The target was a small secreted protein from a fungus of the Dikarya, and the sequence used may represent only one domain of it. Its binding site was a patch of beta strands and adjoining loops, presenting both aromatic side chains and exposed backbone. The binder was a nanobody of 121 residues. All structures and changes in binding described here were predicted by computation, and none was observed experimentally.

Target sequence: MRFSVTSAIAIIAGLTASGSAFVIDTFSGTNCDVVVQTGVNIWDNTCATWPEGFRSFKITVWGGSHQYAYFFAPDNCGSLPGAIGQGYVDSTTNNFRLGDCYHFNGASANAIASYAG

Starting nanobody: QVQLVESGGRLVQTGGSLRLSCAASGDINDRYVVGWFRQAPGKEREFVAAINLGGGTKYYADSVAGRFTISRDNAKNTVALQMNSLKPEDTAIYYCAAWPSSKSPSEVDYWGQGTQVTVSS

In silico complex, binder last:
Amino acid sequence: MRFSVTSAIAIIAGLTASGSAFVIDTFSGTNCDVVVQTGVNIWDNTCATWPEGFRSFKITVWGGSHQYAYFFAPDNCGSLPGAIGQGYVDSTTNNFRLGDCYHFNGASANAIASYAG
Amino acid sequence: QVQLVESGGRLVQTGGSLRLSCAASGDINDRYVVGWFRQAPGKEREFVAAINLGGGTKYYADSVAGRFTISRDNAKNTVALQMNSLKPEDTAIYYCAAWPSSKSPSEVDYWGQGTQVTVSS
Repeated sequence: MRFSVTSAIAIIAGLTASGSAFVIDTFSGTNCDVVVQTGVNIWDNTCATWPEGFRSFKITVWGGSHQYAYFFAPDNCGSLPGAIGQGYVDSTTNNFRLGDCYHFNGASANAIASYAG
Repeated sequence: QVQLVESGGRLVQTGGSLRLSCAASGDINDRYVVGWFRQAPGKEREFVAAINLGGGTKYYADSVAGRFTISRDNAKNTVALQMNSLKPEDTAIYYCAAWPSSKSPSEVDYWGQGTQVTVSS
């Protein structure tokens, strides 16, 4: 007699195959009022850039435990100490709340890098 | 159905520049990311750069950031990779790839056949 205990394992495998990115919506105003792009995956160990930049953002899906993001004014992820914003993008550190609007006090970000812990 | 055709691979000297092109045809749309991977002999295929066709977000691996630039020509439905300051380590077969923007670069739907780039010392 067979027992069905495999449903959760298949779901877990699918989640790991999608990558460990966090998801962000970006806006050209400071109040998340004019969309630049929504649903953008920020992949681990990559430099994501925006041609026109963004001045506010919302996090819509958490990254993994201790995933940390840096936001840069130039359109490159040069020196990490030169970031204009940074913080944990995971559910446990309370740096951000999902769906809340954040901004850089009028500055524009043109790149994001993200790293695990 | 999407077809991806790469062109522009050739032999160049260290410090030189090269522009690769990927012509996309078929049902490619704004929900896709189009990008480049490369594979050197004896190494795993690695992500290089990508552009989200919907919003124009560009992505670069750390190893090429600042040297390579990805761009899109909407009139011709092509994606280009401008490669500057080339190093021998950039020698590889370069593949164009496409996948949905809701997925990661580990979940590529379509591959081109590849174009050889060789950087001589």

Residues are numbered sequentially along each chain, not by an antibody scheme. In the starting model, the nanobody's Lys58 and Tyr60 paired backbone to backbone with the target's Thr49 and Cys47. Binder residues Phe47, Tyr59, Trp99 and Pro105 surrounded the target's Trp43, while Asn52 and Thr57 hydrogen-bonded to the target's Gln37. Each variant was made from the best design so far, the incumbent, and compared with it. Mutations always refer to the nanobody.

The first variant, Ser102Asp, altered a CDR3 serine that only grazed the target's Asn41. Predicted affinity was essentially unchanged, and the starting design remained the incumbent. The aspartate was just as peripheral, suggesting that its charge found no partner. Elsewhere, binder Thr57 lost its packing against the target's Trp50 at no evident cost.

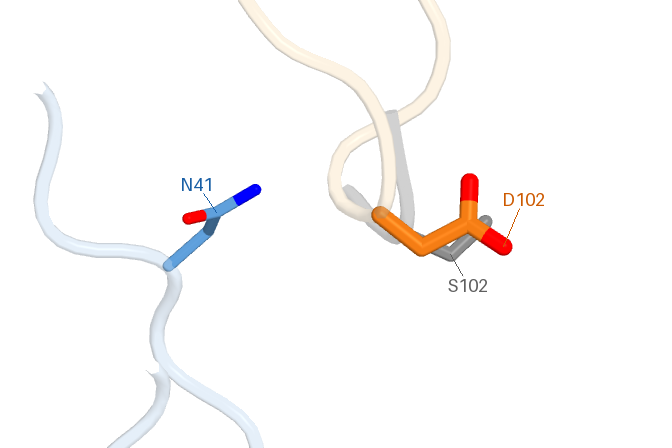
Ser102Asp beside the target's Asn41, with the old side chain in gray, the new one in orange and target residues in blue. Only one of the repeated predictions is pictured each time, with dashes for its possible hydrogen bonds; some don't hold up in repeat predictions, and the text doesn't count them.

Ser104Phe replaced another CDR3 serine, which lightly touched the target's Ser18 and Trp43. Predicted affinity fell, and the mutation was dropped. The variant could not be placed reliably on the target, so its contacts are unknown. An aromatic ring can stack against tryptophan, but this position may have lacked the room.

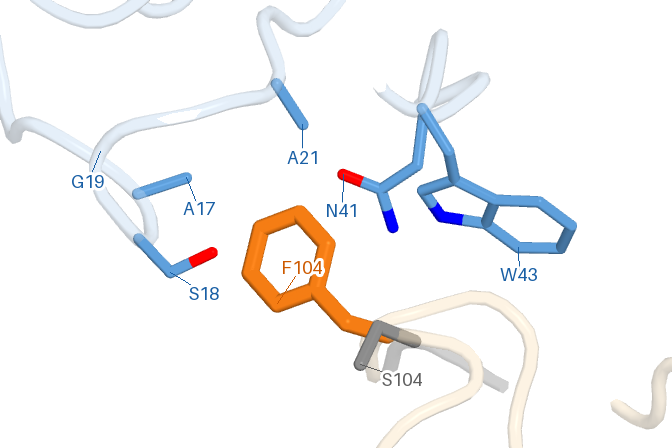
Ser104Phe with target residues including Ser18, Gly19, Asn41 and Trp43.

In CDR2, Gly55Phe substituted a glycine at the fringe of the target's Gln37. This variant ranked far worse and was discarded. No dependable binding arrangement emerged. Glycine fits tight spaces and allows backbone angles that other residues resist, so phenylalanine may have crowded the target or distorted the loop.

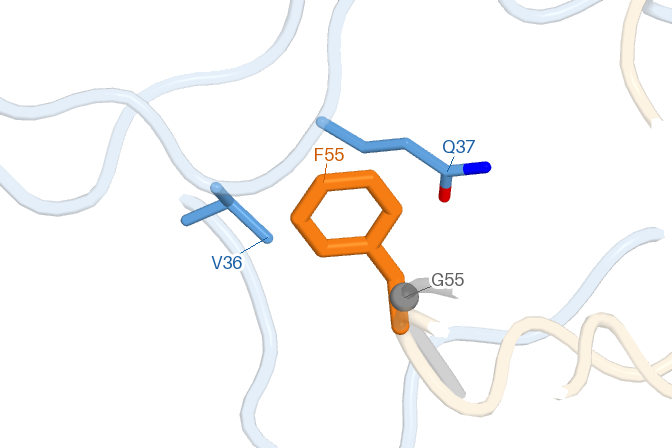
Gly55Phe near the target's Val36 and Gln37.

Ser104Asp returned to the serine that brushed the target's Ser18 and Trp43. Predicted affinity held about level, leaving the incumbent in place. The aspartate rested against the target's Gly19, apparently short enough to be accommodated but adding little.

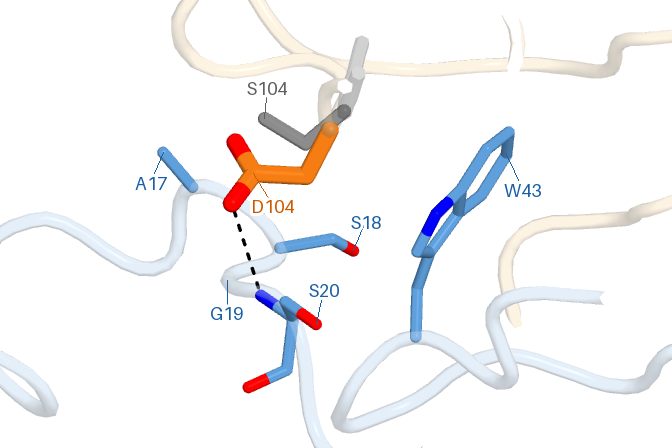
Ser104Asp with the target's Ala17 through Ser20 and Trp43.

Tyr59Gln changed a CDR2 tyrosine that hydrogen-bonded to the backbone of the target's Asn41 and lay against Trp43 and Ala48. The variant ranked about the same and was not kept. Glutamine preserved those contacts and added hydrogen bonds to the target's Thr46 and the Trp43 backbone. Binder Ala50 and Asn52 gained packing on the target's Trp43 and Gln37, respectively, while Ser101 lost its bond to the target's Asn41. A long side chain with a polar tip could evidently stand in for the ring.

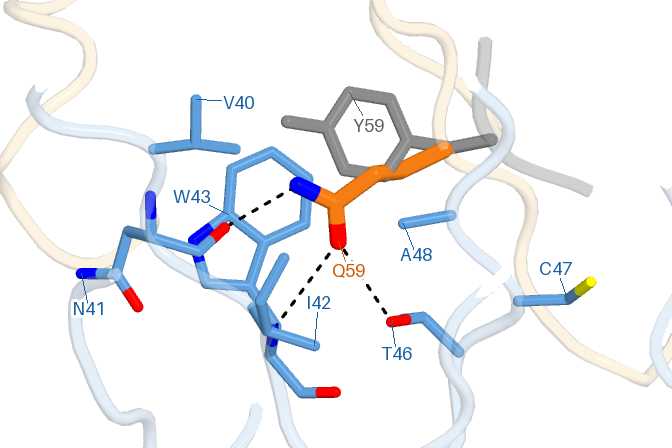
Tyr59Gln among the target's Asn41, Trp43, Thr46 and Ala48.

With Ser104Gln, the serine loosely adjoining the target's Ser18 and Trp43 became an amide. Predicted affinity decreased, so serine stayed. The modelled placement was too uncertain to interpret. Since phenylalanine had also done poorly and aspartate was tolerated, side-chain length seemed a likelier obstacle than polarity.

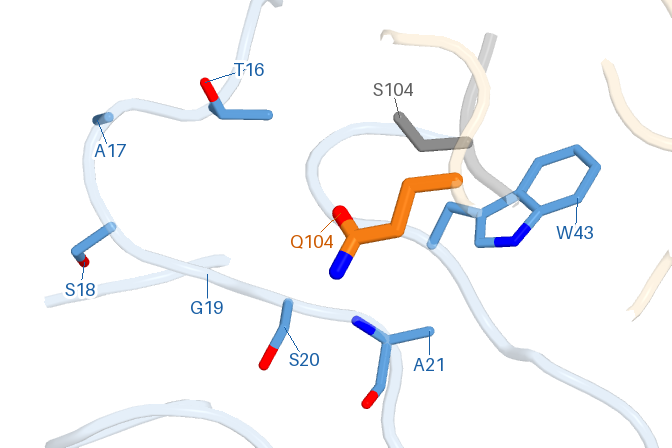
Ser104Gln with the target's Thr16 through Ala21 and Trp43.

The next variant combined Gly56Lys, Thr57Val and Ser104Thr. Gly56 had made only glancing contact with the target's Gln37 and Pro51, Thr57 had hydrogen-bonded to Gln37 and leaned on Trp50, and Ser104 had skimmed Ser18 and Trp43. Predicted affinity rose, and this became the incumbent. Lys56 bonded through its backbone to the target's Gln37, lay along Pro51 and formed a salt bridge with Glu52. Val57, shaped like threonine but with a methyl replacing the hydroxyl, nestled against the target's Gln37, Val40 and Trp50. Thr104 now packed against the target's Trp43, and the backbone of binder Lys103 bonded to the target's Asn41. Better nonpolar packing and charge pairing were both plausible contributors, but no single mutation could be credited.

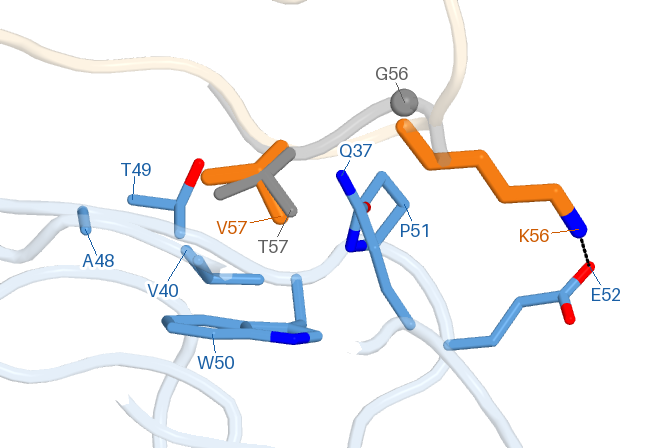
Thr57Val and Gly56Lys with the target's Gln37, Val40, Trp50, Pro51 and Glu52.

Ser102Asp was then tried on the new incumbent, where the serine's backbone hydrogen-bonded to the target's Asn41. Predicted affinity barely moved, and the mutation was set aside. Aspartate kept the bond, as a backbone interaction would allow. Binder Phe47 lost contact with the target's Thr46, and Lys56 and Lys103 lost their backbone bonds to the target's Gln37 and Asn41, so those contacts appeared dispensable here.

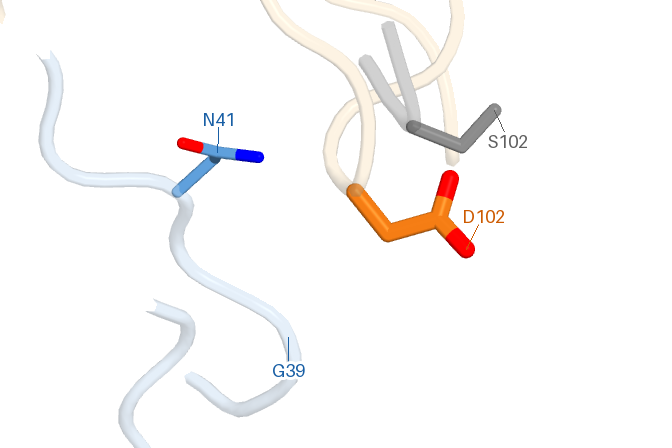
Ser102Asp near the target's Gly39 and Asn41.

Asn52Asp altered a CDR2 asparagine that by now scarcely reached the target's Gln37. The variant was superior by the score and took over as incumbent. Asp52 formed a hydrogen bond with that glutamine. The two side chains are almost the same size, but a carboxylate is a stronger hydrogen-bond acceptor than an amide, which probably explained the gain.

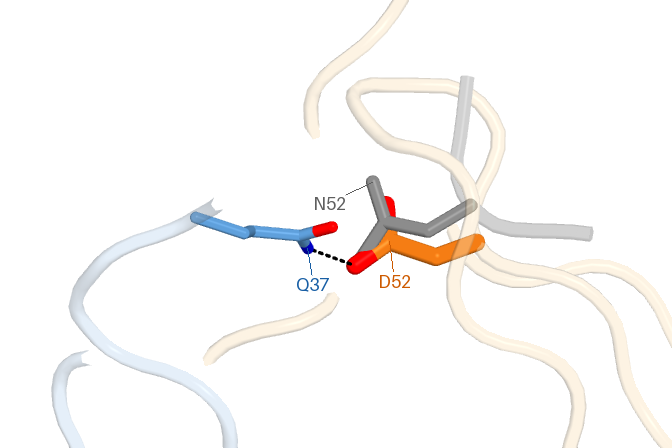
Asn52Asp beside the target's Gln37.

Tyr59Val replaced the tyrosine that bonded to the target's Asn41 backbone and packed against Trp43 and Ala48. Predicted affinity fell sharply, and the variant was rejected. It yielded no trustworthy complex. Unlike glutamine, valine has neither the reach nor the polar tip to take over tyrosine's contacts, a likely reason for their different outcomes.

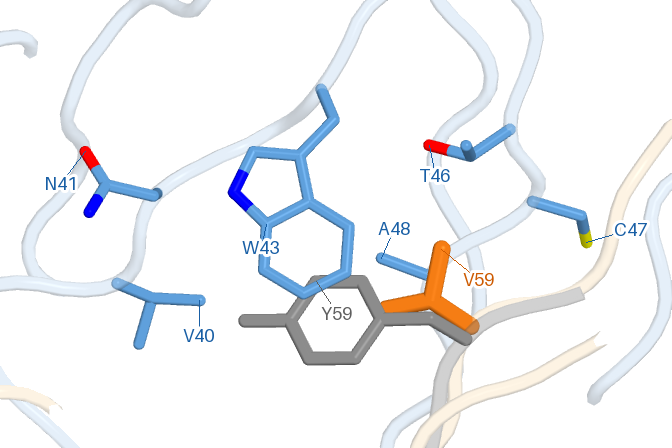
Tyr59Val laid onto the earlier design's pose, with the target's Asn41, Trp43 and Ala48.

Ser101Arg changed a CDR3 serine whose backbone hydrogen-bonded to the target's Asn41. Predicted affinity was about the same, and the incumbent stood. Arginine made only faint contact with the target's Gly39 and Asn41, and the bond disappeared. Its flexible, charged side chain may have remained mostly in solvent.

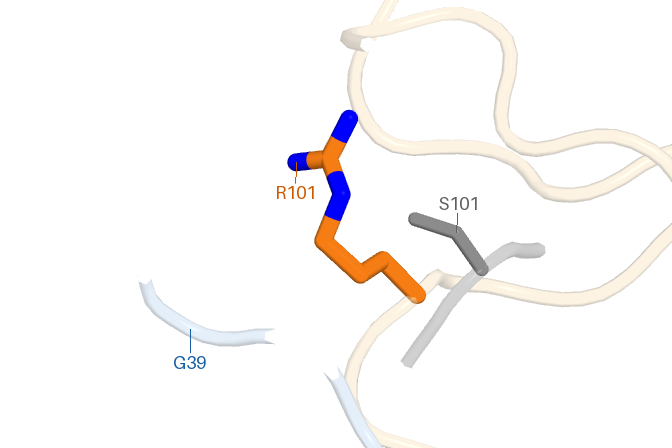
Ser101Arg near the target's Gly39.

Lys56Met, Lys58Ile and Pro105Thr came together. Lys56 had engaged the target's Gln37, Pro51 and Glu52, Lys58 had bonded through its backbone to Thr49, and Pro105 had rested on Trp43. The variant ranked much worse, and none of its mutations was kept. Its position on the target was unresolved. Losing the positive charges, disturbing the backbone pairing or removing proline's rigid ring could each have been responsible.

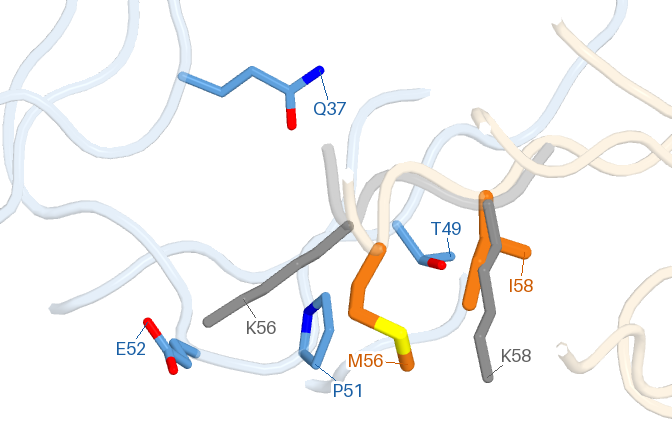
Lys56Met and Lys58Ile laid onto the earlier design's pose, with the target's Gln37, Thr49, Pro51 and Glu52.

Another variant joined Val57Leu, Pro105Gln and Ser106Pro. Val57 had sat against the target's Gln37, Val40 and Trp50, Pro105 against Trp43, and Ser106 at the very edge of Ser18. Predicted affinity was far lower, so the incumbent was retained. Again there was no reliable model of the contacts. Leucine may have overfilled valine's space, or moving the proline may have reshaped CDR3. This variant and the previous one both removed Pro105, but neither isolated its role.

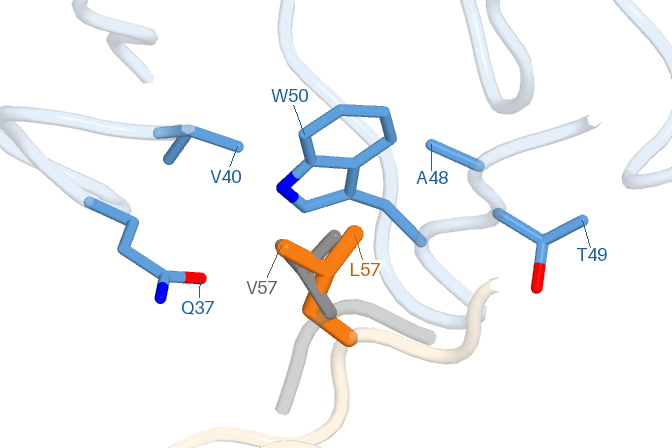
Val57Leu with the target's Gln37, Val40 and Trp50.

Ser101Gly, Ser102Gly and Thr104Leu were all in CDR3. Ser101 had made its backbone bond to the target's Asn41, Ser102 had just brushed that residue, and Thr104 had packed against Trp43. Predicted affinity decreased steeply, and the set was discarded. The glycines kept the serines' contacts, but Leu104 lay against the target's Gly19 and Ser20 instead of Trp43. Another long side chain at 104 may have fitted badly, or consecutive glycines may have made the loop too flexible.

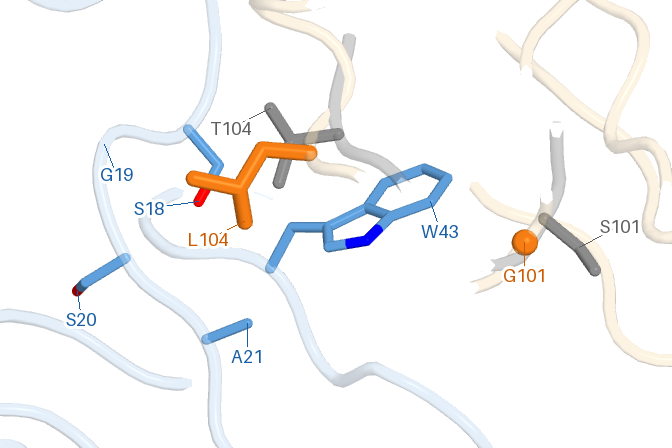
Thr104Leu and Ser101Gly with the target's Ser18 through Ala21 and Trp43.

Val57Ala, on its own, trimmed the valine that contacted the target's Gln37, Val40 and Trp50. The variant was far inferior by the score, and valine stayed. Alanine still touched Trp50 and bonded to Gln37 through its backbone, but no longer packed against Gln37 or Val40. Binder Lys56 also lost contact with the target's Pro51. Valine's methyl groups probably filled a space that alanine left open.

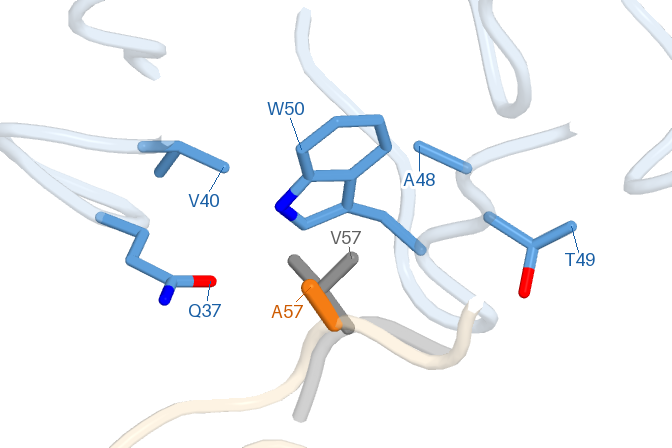
Val57Ala with the target's Gln37, Val40 and Trp50.

Pro100Leu changed a CDR3 proline with no persistent target contact. Predicted affinity increased, and the variant became the incumbent. Leucine made no lasting contact either, so the contacts did not explain the result. Releasing proline's backbone constraint may have let the loop settle more favorably.

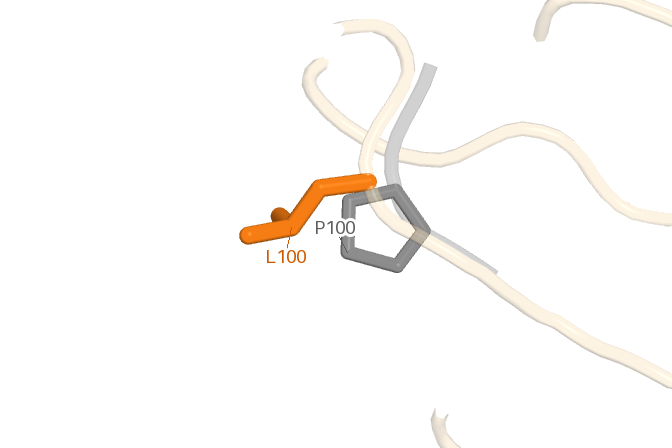
Pro100Leu, with no target residue close enough to be drawn.

Asp52Asn, Val57Thr and Thr104Ser restored three starting residues. Asp52 had bonded to the target's Gln37, Val57 had packed against Gln37, Val40 and Trp50, and Thr104 had lain on Trp43. Predicted affinity was much lower, and the reversions were rejected. Asn52 and Ser104 hardly reached their partners, while Thr57 bonded to Gln37 and kept Trp50 but lost Val40. The result supported the three incumbent residues as a group, since Lys56 and Leu100 did not make up for their loss.

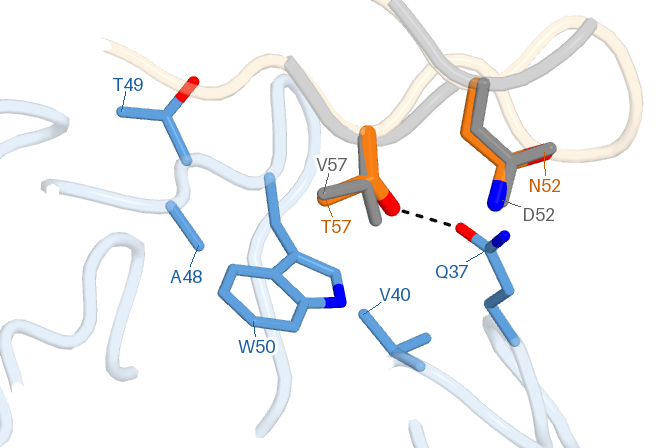
Val57Thr and Asp52Asn with the target's Gln37, Val40 and Trp50.

Ser101Leu revisited the serine whose backbone bonded to the target's Asn41. The variant ranked far worse and was not adopted. Leucine packed against the target's Gln37 and Val40, and the nanobody shifted. Binder Lys56 traded its bond to the target's Gln37 for packing and lost Pro51, and Tyr60 came away from the target's Thr49, although Lys58 and Tyr59 gained contacts with the target's Pro51 and Thr46. Because arginine had been tolerated, neither size nor the lost Asn41 bond seemed a sufficient explanation. More likely, leucine's nonpolar contacts drew the nanobody into a poorer fit.

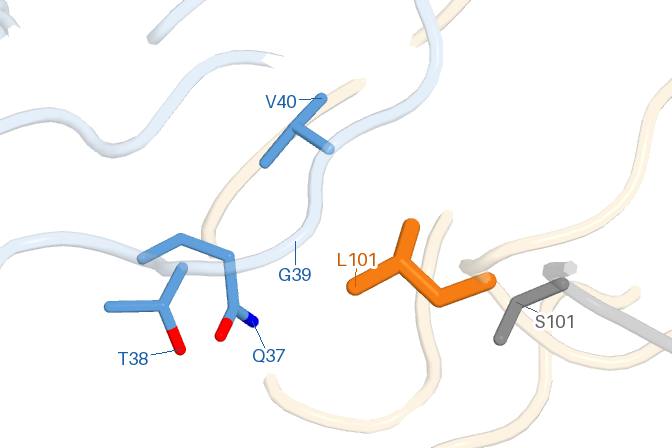
Ser101Leu with the target's Gln37 through Val40.

The best design overall was the incumbent established by Pro100Leu, which also carried Asn52Asp, Gly56Lys, Thr57Val and Ser104Thr. Its predicted affinity was far higher than that of the starting nanobody, and its interface was modelled with confidence. That model also placed binder Arg45 against the target's Leu15 and Ala50 against the target's Trp43. The salt bridge from Lys56 did not appear in it, leaving the value of that charge uncertain.

Final nanobody: QVQLVESGGRLVQTGGSLRLSCAASGDINDRYVVGWFRQAPGKEREFVAAIDLGGKVKYYADSVAGRFTISRDNAKNTVALQMNSLKPEDTAIYYCAAWLSSKTPSEVDYWGQGTQVTVSS

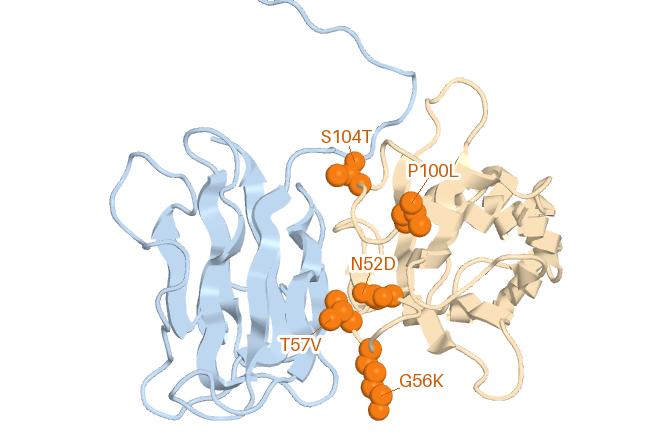
The final complex, with the target in pale blue, the binder in pale orange and side chains that differ from the start as orange spheres.

For this target, the predictions favored a binder that paired its backbone at positions 58 and 60 with the target's Thr49 and Cys47, and enclosed the target's Trp43 with Phe47, Ala50, Tyr59, Trp99, Thr104 and Pro105. The clearest side-chain preferences were in CDR2: a carboxylate at 52 for the target's Gln37, a compact, branched nonpolar residue at 57 against the target's Val40 and Trp50, and a long, polar-tipped residue at 59 to reach the target's Asn41 backbone. Lysine at 56 and threonine at 104 were supported only in combination, and leucine at 100 was favored without touching the target. The predictions argued against bulk at 55, long side chains at 104, alanine at 57, valine at 59 and leucine at 101, and gave reason for caution in replacing Pro105.